# Nanobody design review: Xenopus intestinal fatty acid-binding protein

A phenylalanine on a beta strand, with glycine and alanine close by, marks this site on intestinal fatty acid-binding protein from Xenopus. Nothing here is measured: structures and binding effects alike are computational predictions.

Target sequence: MAFDGTWKVDRSENYEKFMEVMGVNIVKRKLGAHDNLKVIIQQDGNNFTVKESSTFRNIEIKFTLAQPFEYSLADGTELNGAWFLQDNQLLGTFTRKDNGKVLQTTRQIIGDELVQTYEYEGTESKRIFKRG

Starting nanobody: QVQLAESGGGLVQPGGSLRLSCSASGGISIGPIAGWYRQAPGKQRELVASILNYRIIYTNYADSVKGRFTISRDNVEKRVYLEMNNLKPEDTAVYYCNALVKPDFYWGQGTQVTVSS

A model of the two together, with the target as the first chain:
Amino acid sequence: MAFDGTWKVDRSENYEKFMEVMGVNIVKRKLGAHDNLKVIIQQDGNNFTVKESSTFRNIEIKFTLAQPFEYSLADGTELNGAWFLQDNQLLGTFTRKDNGKVLQTTRQIIGDELVQTYEYEGTESKRIFKRG
Amino acid sequence: QVQLAESGGGLVQPGGSLRLSCSASGGISIGPIAGWYRQAPGKQRELVASILNYRIIYTNYADSVKGRFTISRDNVEKRVYLEMNNLKPEDTAVYYCNALVKPDFYWGQGTQVTVSS
């Protein structure tokens, strides 16, 4: 499927500011700004397995499109949400369990790159991945 | 404690129509994600339709109901709907609402839909 494969972060836009608005402490923000995140995506129909590998942790996330699941960010922020697939774009909407505020994120293949966007409380960020 | 309530189920002839409705107790707003699921006797629960309402509206439908069912929501009435048209015997099931009522997801108790001559 189009998202399948190993993806390594190549560059980020406004990511440190995004982490600040999300309430990530300065130590974790500085580490996160230099992290070499790798994401392995496997899609089988509506079912996704996403393995995230970084200096902070290795986790496996399984979800089914349009169905709710729980997810914890690397800083421990717990989320409830779901991913939708529309027009070859993954659309994720997640509510933080600690304050009820909404994180919106997208994944899209543009050329040879996986582009992930983030929006939270008016702050936008982007992380761009290349196949590795 | 939040409870979701479904209504609008019943007995209908093939080709008929029903409108299901879902709301949260206490007049609480349903969050950006909701869906309708169904479970027929002896089968696993399956997703029928889902809706994401954040900035713009996105919907998703099971192949078996595309073109016949429509999911929608009304933020003023704080309800999620499933319009079911051209009903078939294979649509017979208990239909459940699942929705985000921030910050958690909740299930309703279910409403029976029976499509029979």

Numbering is sequential along each chain and follows no antibody scheme. In the starting design, the first running best, that phenylalanine, target F84, meets binder I33 from CDR1 and S50 and L52 from CDR2. CDR3 lies against target P68, N80, G81, T95 and K97, while the framework covers target A66 and Q67.

1. L to R at position 100, in CDR3: a large predicted impairment of binding. The leucine rests against target T95, whereas the arginine candidate cannot be placed reliably on the target. A long, charged side chain may fit poorly where leucine meets the threonine. L100 stays.

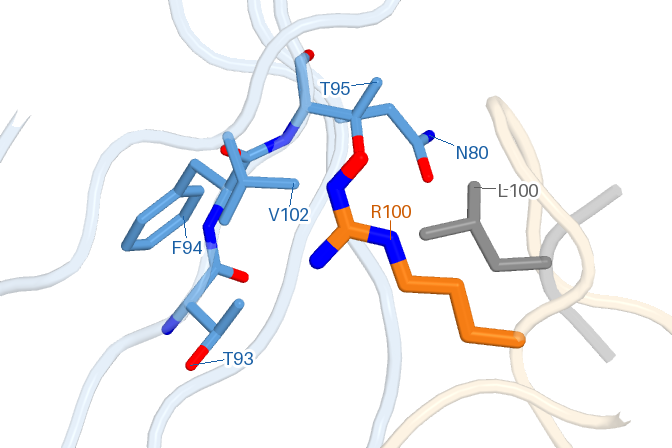
L to R at position 100 near target N80, T93 and T95, with the old side chain gray, the new one orange and target residues blue. Throughout, dashed lines are the polar contacts of just the one model drawn; some don't hold up in repeat predictions, and the text doesn't count them.

2. What P to Y at position 103 produces is weaker predicted binding. This CDR3 residue keeps its backbone hydrogen bond to target N80 but trades contact with target K97 for N99 and G100. Binder D104 gains a salt bridge to target K97, apparently too little to offset the cost of the bulky ring. The swap is dropped.

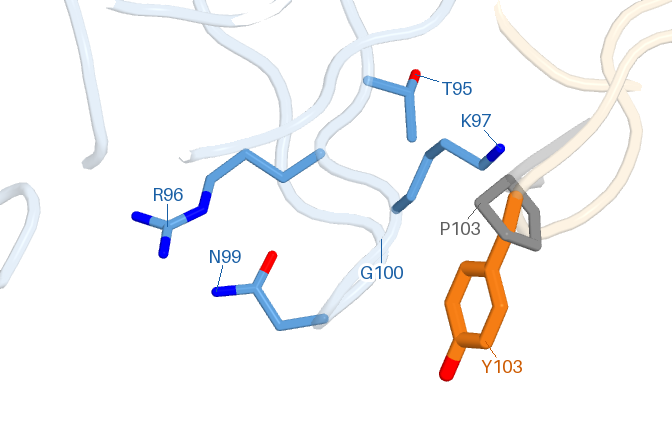
P to Y at position 103, beside target K97, N99 and G100.

3. With L to F at position 52 in place, predicted binding falls sharply. The CDR2 leucine nestles against target F84 and T93; with phenylalanine, no dependable binding arrangement emerges. Both side chains are hydrophobic, so size or shape is the likely problem. L52 is kept.

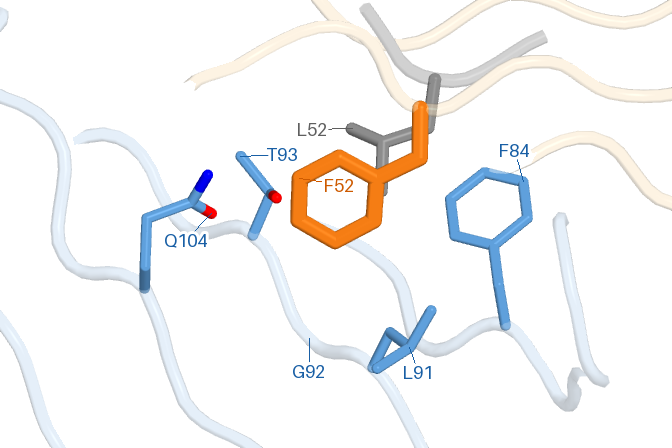
L to F at position 52, among target F84, L91 and T93.

4. With D to L at position 104, the modelled interaction loses much strength against the running best. The CDR3 aspartate hydrogen-bonds to target N80, and the leucine candidate's placement is uncertain. Leucine's side chain cannot form that bond, which plausibly explains the loss. D104 remains.

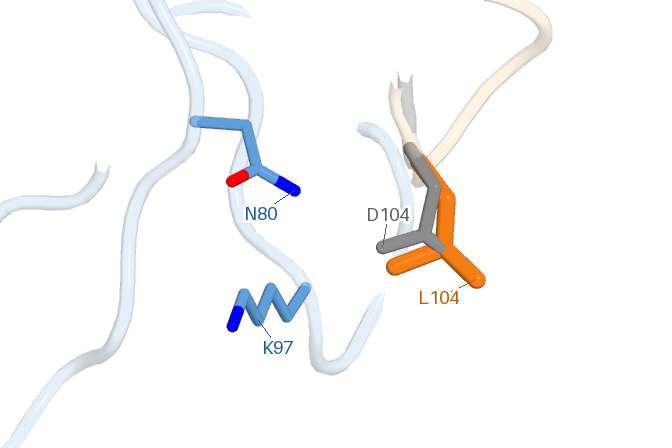
D to L at position 104, with target N80 and K97.

5. In this binder, Y to G at position 54 greatly reduces predicted binding. The CDR2 tyrosine lies against target V102 and Q104, while glycine yields no trustworthy complex. Removing the ring takes away packing surface and may also loosen the loop. Y54 is retained.

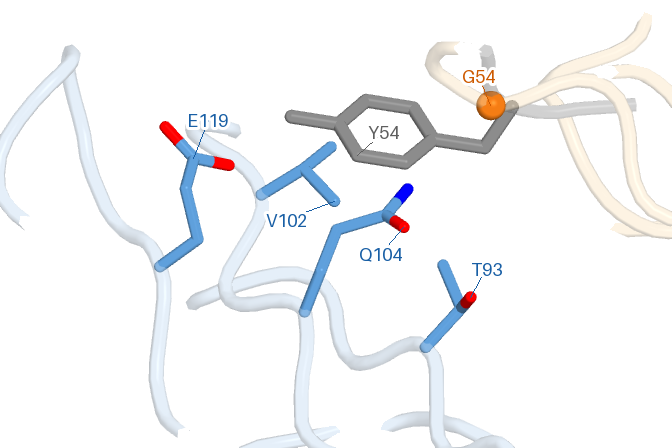
Y to G at position 54, near target T93, V102 and Q104.

6. According to the prediction, the candidate with R to Y at position 55 binds far worse than the running best. The CDR2 arginine forms salt bridges with target E119 and E124. Neutral tyrosine cannot supply that charge pairing, which may be why this candidate has no well-defined position on the target. R55 stays.

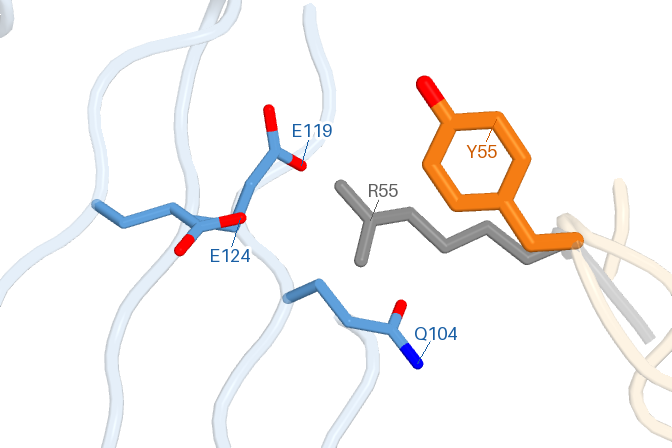
R to Y at position 55, with target Q104, E119 and E124.

7. P to I at position 32, in CDR1: a predicted improvement in binding. Proline contacts target T93, whereas isoleucine reaches target V102, and neighbouring binder I33 gives up contact with target A82 and T93. The pairing of two branched hydrophobic side chains seems to outweigh those losses. This candidate becomes the running best.

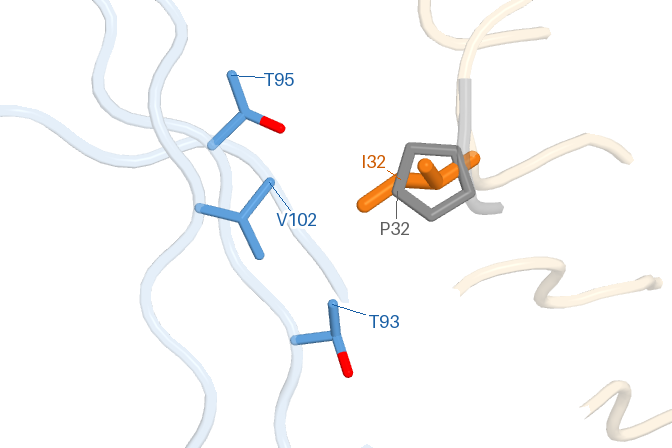
P to I at position 32, beside target T93, T95 and V102.

8. What I to Q at position 32 produces is much weaker predicted binding. Isoleucine leans on target V102; with glutamine, the complex is too uncertain to read contacts from. Glutamine has the length, but its polar amide is presumably a poor partner for valine. I32 is kept.

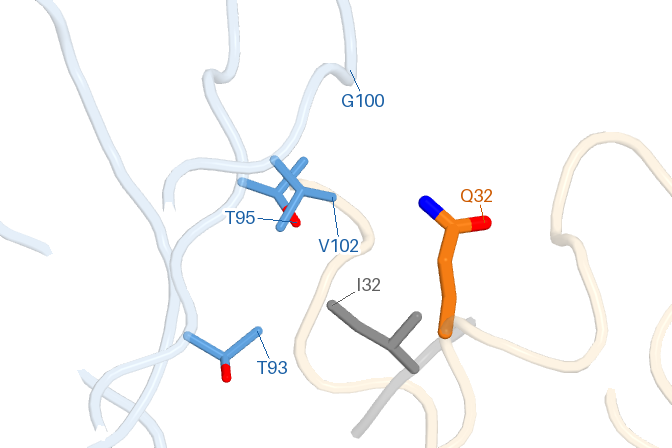
I to Q at position 32, near target T93, T95, G100 and V102.

9. With Y to P at position 54 in place, computed binding falls steeply. In the running best, the tyrosine spans target T93, V102 and Q104, while the proline candidate finds no convincing fit. Proline probably cannot cover that breadth, and its constrained backbone may distort CDR2. The swap is discarded.

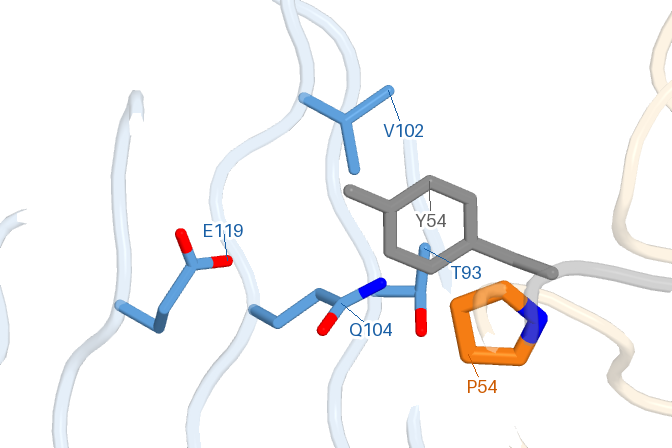
Y to P at position 54, with target T93, V102 and Q104.

10. With L to E at position 52, the predicted interaction is far weaker than that of the running best. Leucine now touches target F84, L91 and T93, and the glutamate candidate cannot be positioned with confidence. Burying a carboxylate against this largely nonpolar patch would likely be costly. L52 remains.

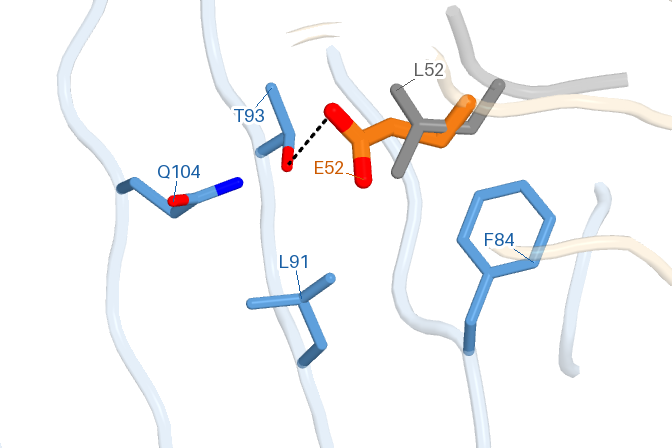
L to E at position 52, among target F84, L91 and T93.

11. In this binder, I to V at position 32 sharply reduces predicted binding. Valine, one carbon shorter, loses target V102 and only grazes T93 and T95. Binder K102 also loses contact with target T95, and binder F105 with target G81. Hydrophobic character alone appears insufficient without the reach to V102, so I32 stays.

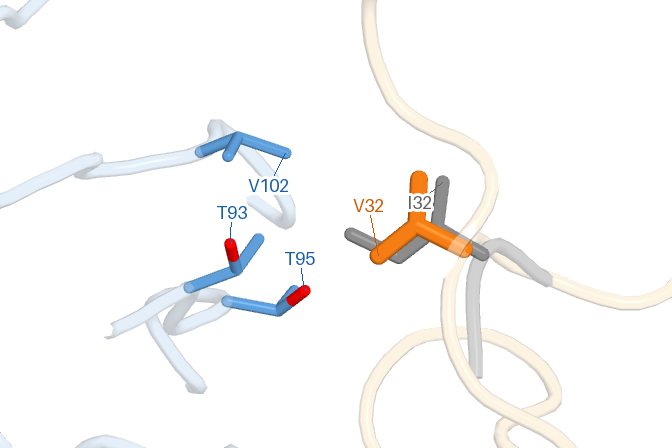
I to V at position 32, beside target T93, T95 and V102.

12. The candidate with Y to N at position 54 is predicted to bind far worse than the running best. No reliable arrangement replaces tyrosine's contacts with target T93, V102 and Q104. Asparagine, glycine and proline have very different backbone preferences, so the missing aromatic surface is the simplest shared explanation. Y54 is kept.

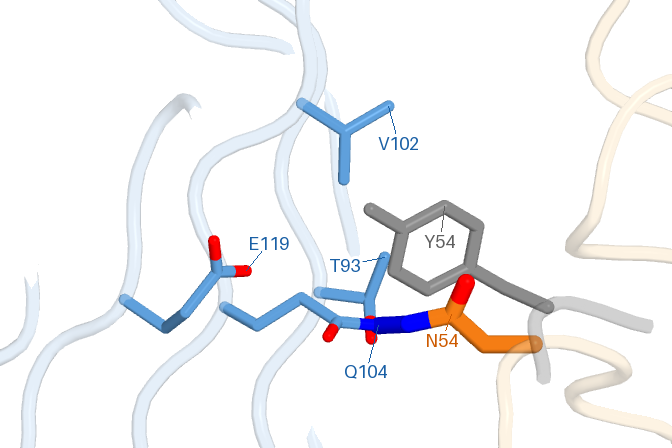
Y to N at position 54, near target T93, V102 and Q104.

13. F to L at position 105, in CDR3: a predicted impairment. Phenylalanine covers target P68, N80 and G81, but leucine retains only P68. Binder L100 picks up contact with target N80, while binder D104 loses its hydrogen bond there. A flat ring probably suits the backbone exposed at glycine better, and F105 remains.

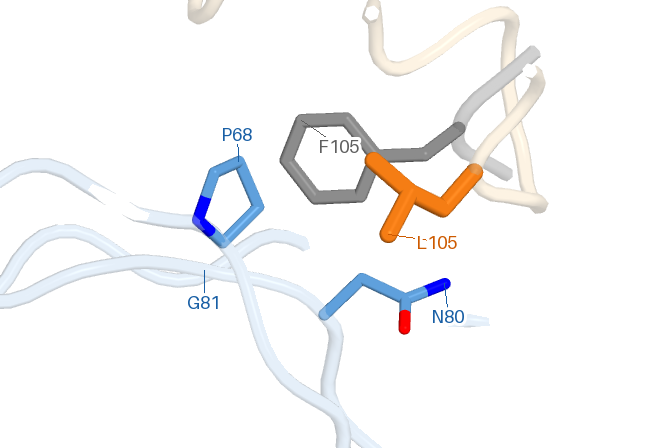
F to L at position 105, with target P68, N80 and G81.

14. What S to D at position 50 produces is much weaker computed binding. The CDR2 serine only brushes target A66 and F84, yet aspartate leaves the complex without a credible geometry. There may be little tolerance for added bulk or charge beside these nonpolar residues. S50 stays.

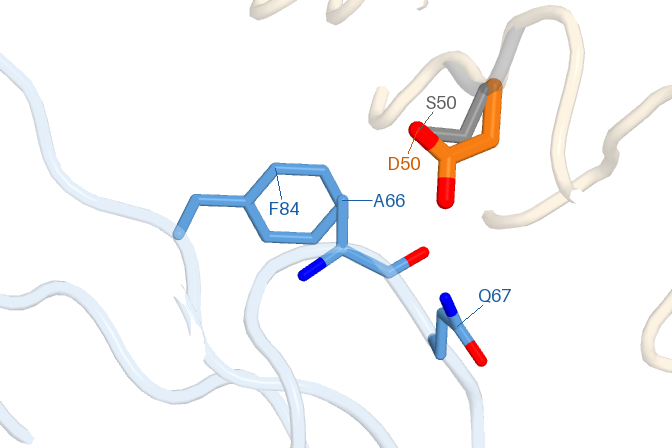
S to D at position 50, with the variant laid onto the earlier design's pose near target A66, Q67 and F84.

15. With P to S at position 103 in place, predicted binding rises. Serine preserves the backbone hydrogen bond to target N80 and the contact with K97, and adds a hydrogen bond to the backbone of target R96. Binder K102 loses contact with target T95 and G100. The new bond, which neither proline nor tyrosine makes, plausibly explains the gain. This candidate becomes the running best.

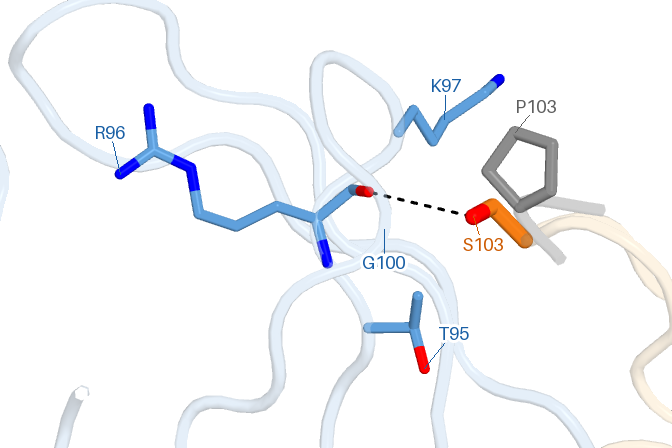
P to S at position 103, beside target T95, R96, K97 and G100.

16. With N to S at position 53, the modelled interaction keeps about the strength of the running best. Neither side chain makes consistent contact with the target from this CDR2 position, which likely explains the indifference. The swap is not carried forward.

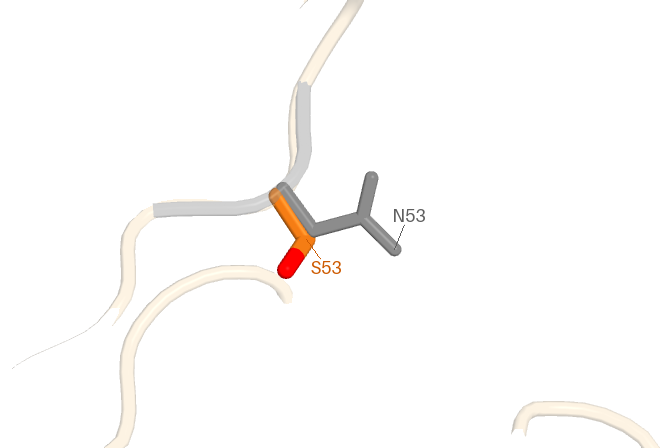
N to S at position 53, with no target residue close enough to be drawn.

The best design overall combines P to I at position 32 with P to S at position 103. It is predicted to bind far better than the start, and its interface is modelled with confidence.

Final sequence: QVQLAESGGGLVQPGGSLRLSCSASGGISIGIIAGWYRQAPGKQRELVASILNYRIIYTNYADSVKGRFTISRDNVEKRVYLEMNNLKPEDTAVYYCNALVKSDFYWGQGTQVTVSS

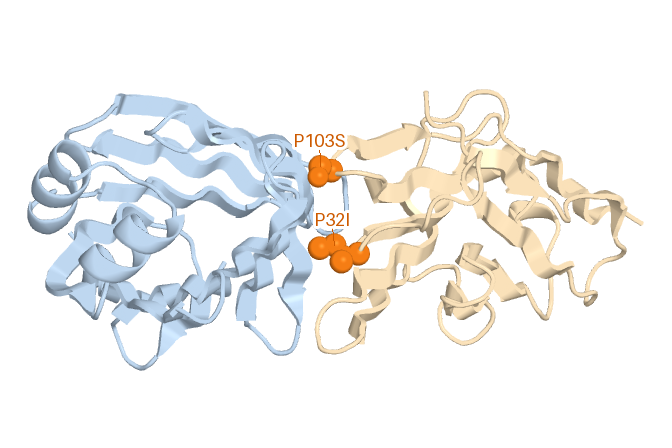
The whole final complex, with the target pale blue, the binder pale orange and side chains that differ from the start as orange spheres.

Across this target's strands, the predictions favor closely fitted hydrophobic and aromatic side chains. Binder I32 reaches target V102, binder I33 and L52 meet target F84, binder Y54 spans target T93, V102 and Q104, and binder F105 covers target P68, N80 and G81. Around these, they favor specific polar partners: a positive R55 for target E119, an acidic D104 for target N80 and K97, and a small hydrogen-bonding S103 for the backbone of target R96. Binder Y37, L47, Y58 and N60 also touch the target but, like I33, are untested.

In the binder, the predictions argue against introducing acids at 50 or 52, arginine at 100, or bulky rings at 52 or 103. They also disfavor a shorter or polar replacement for I32, removing the rings at 54 and 105, and giving up the charges at 55 and 104.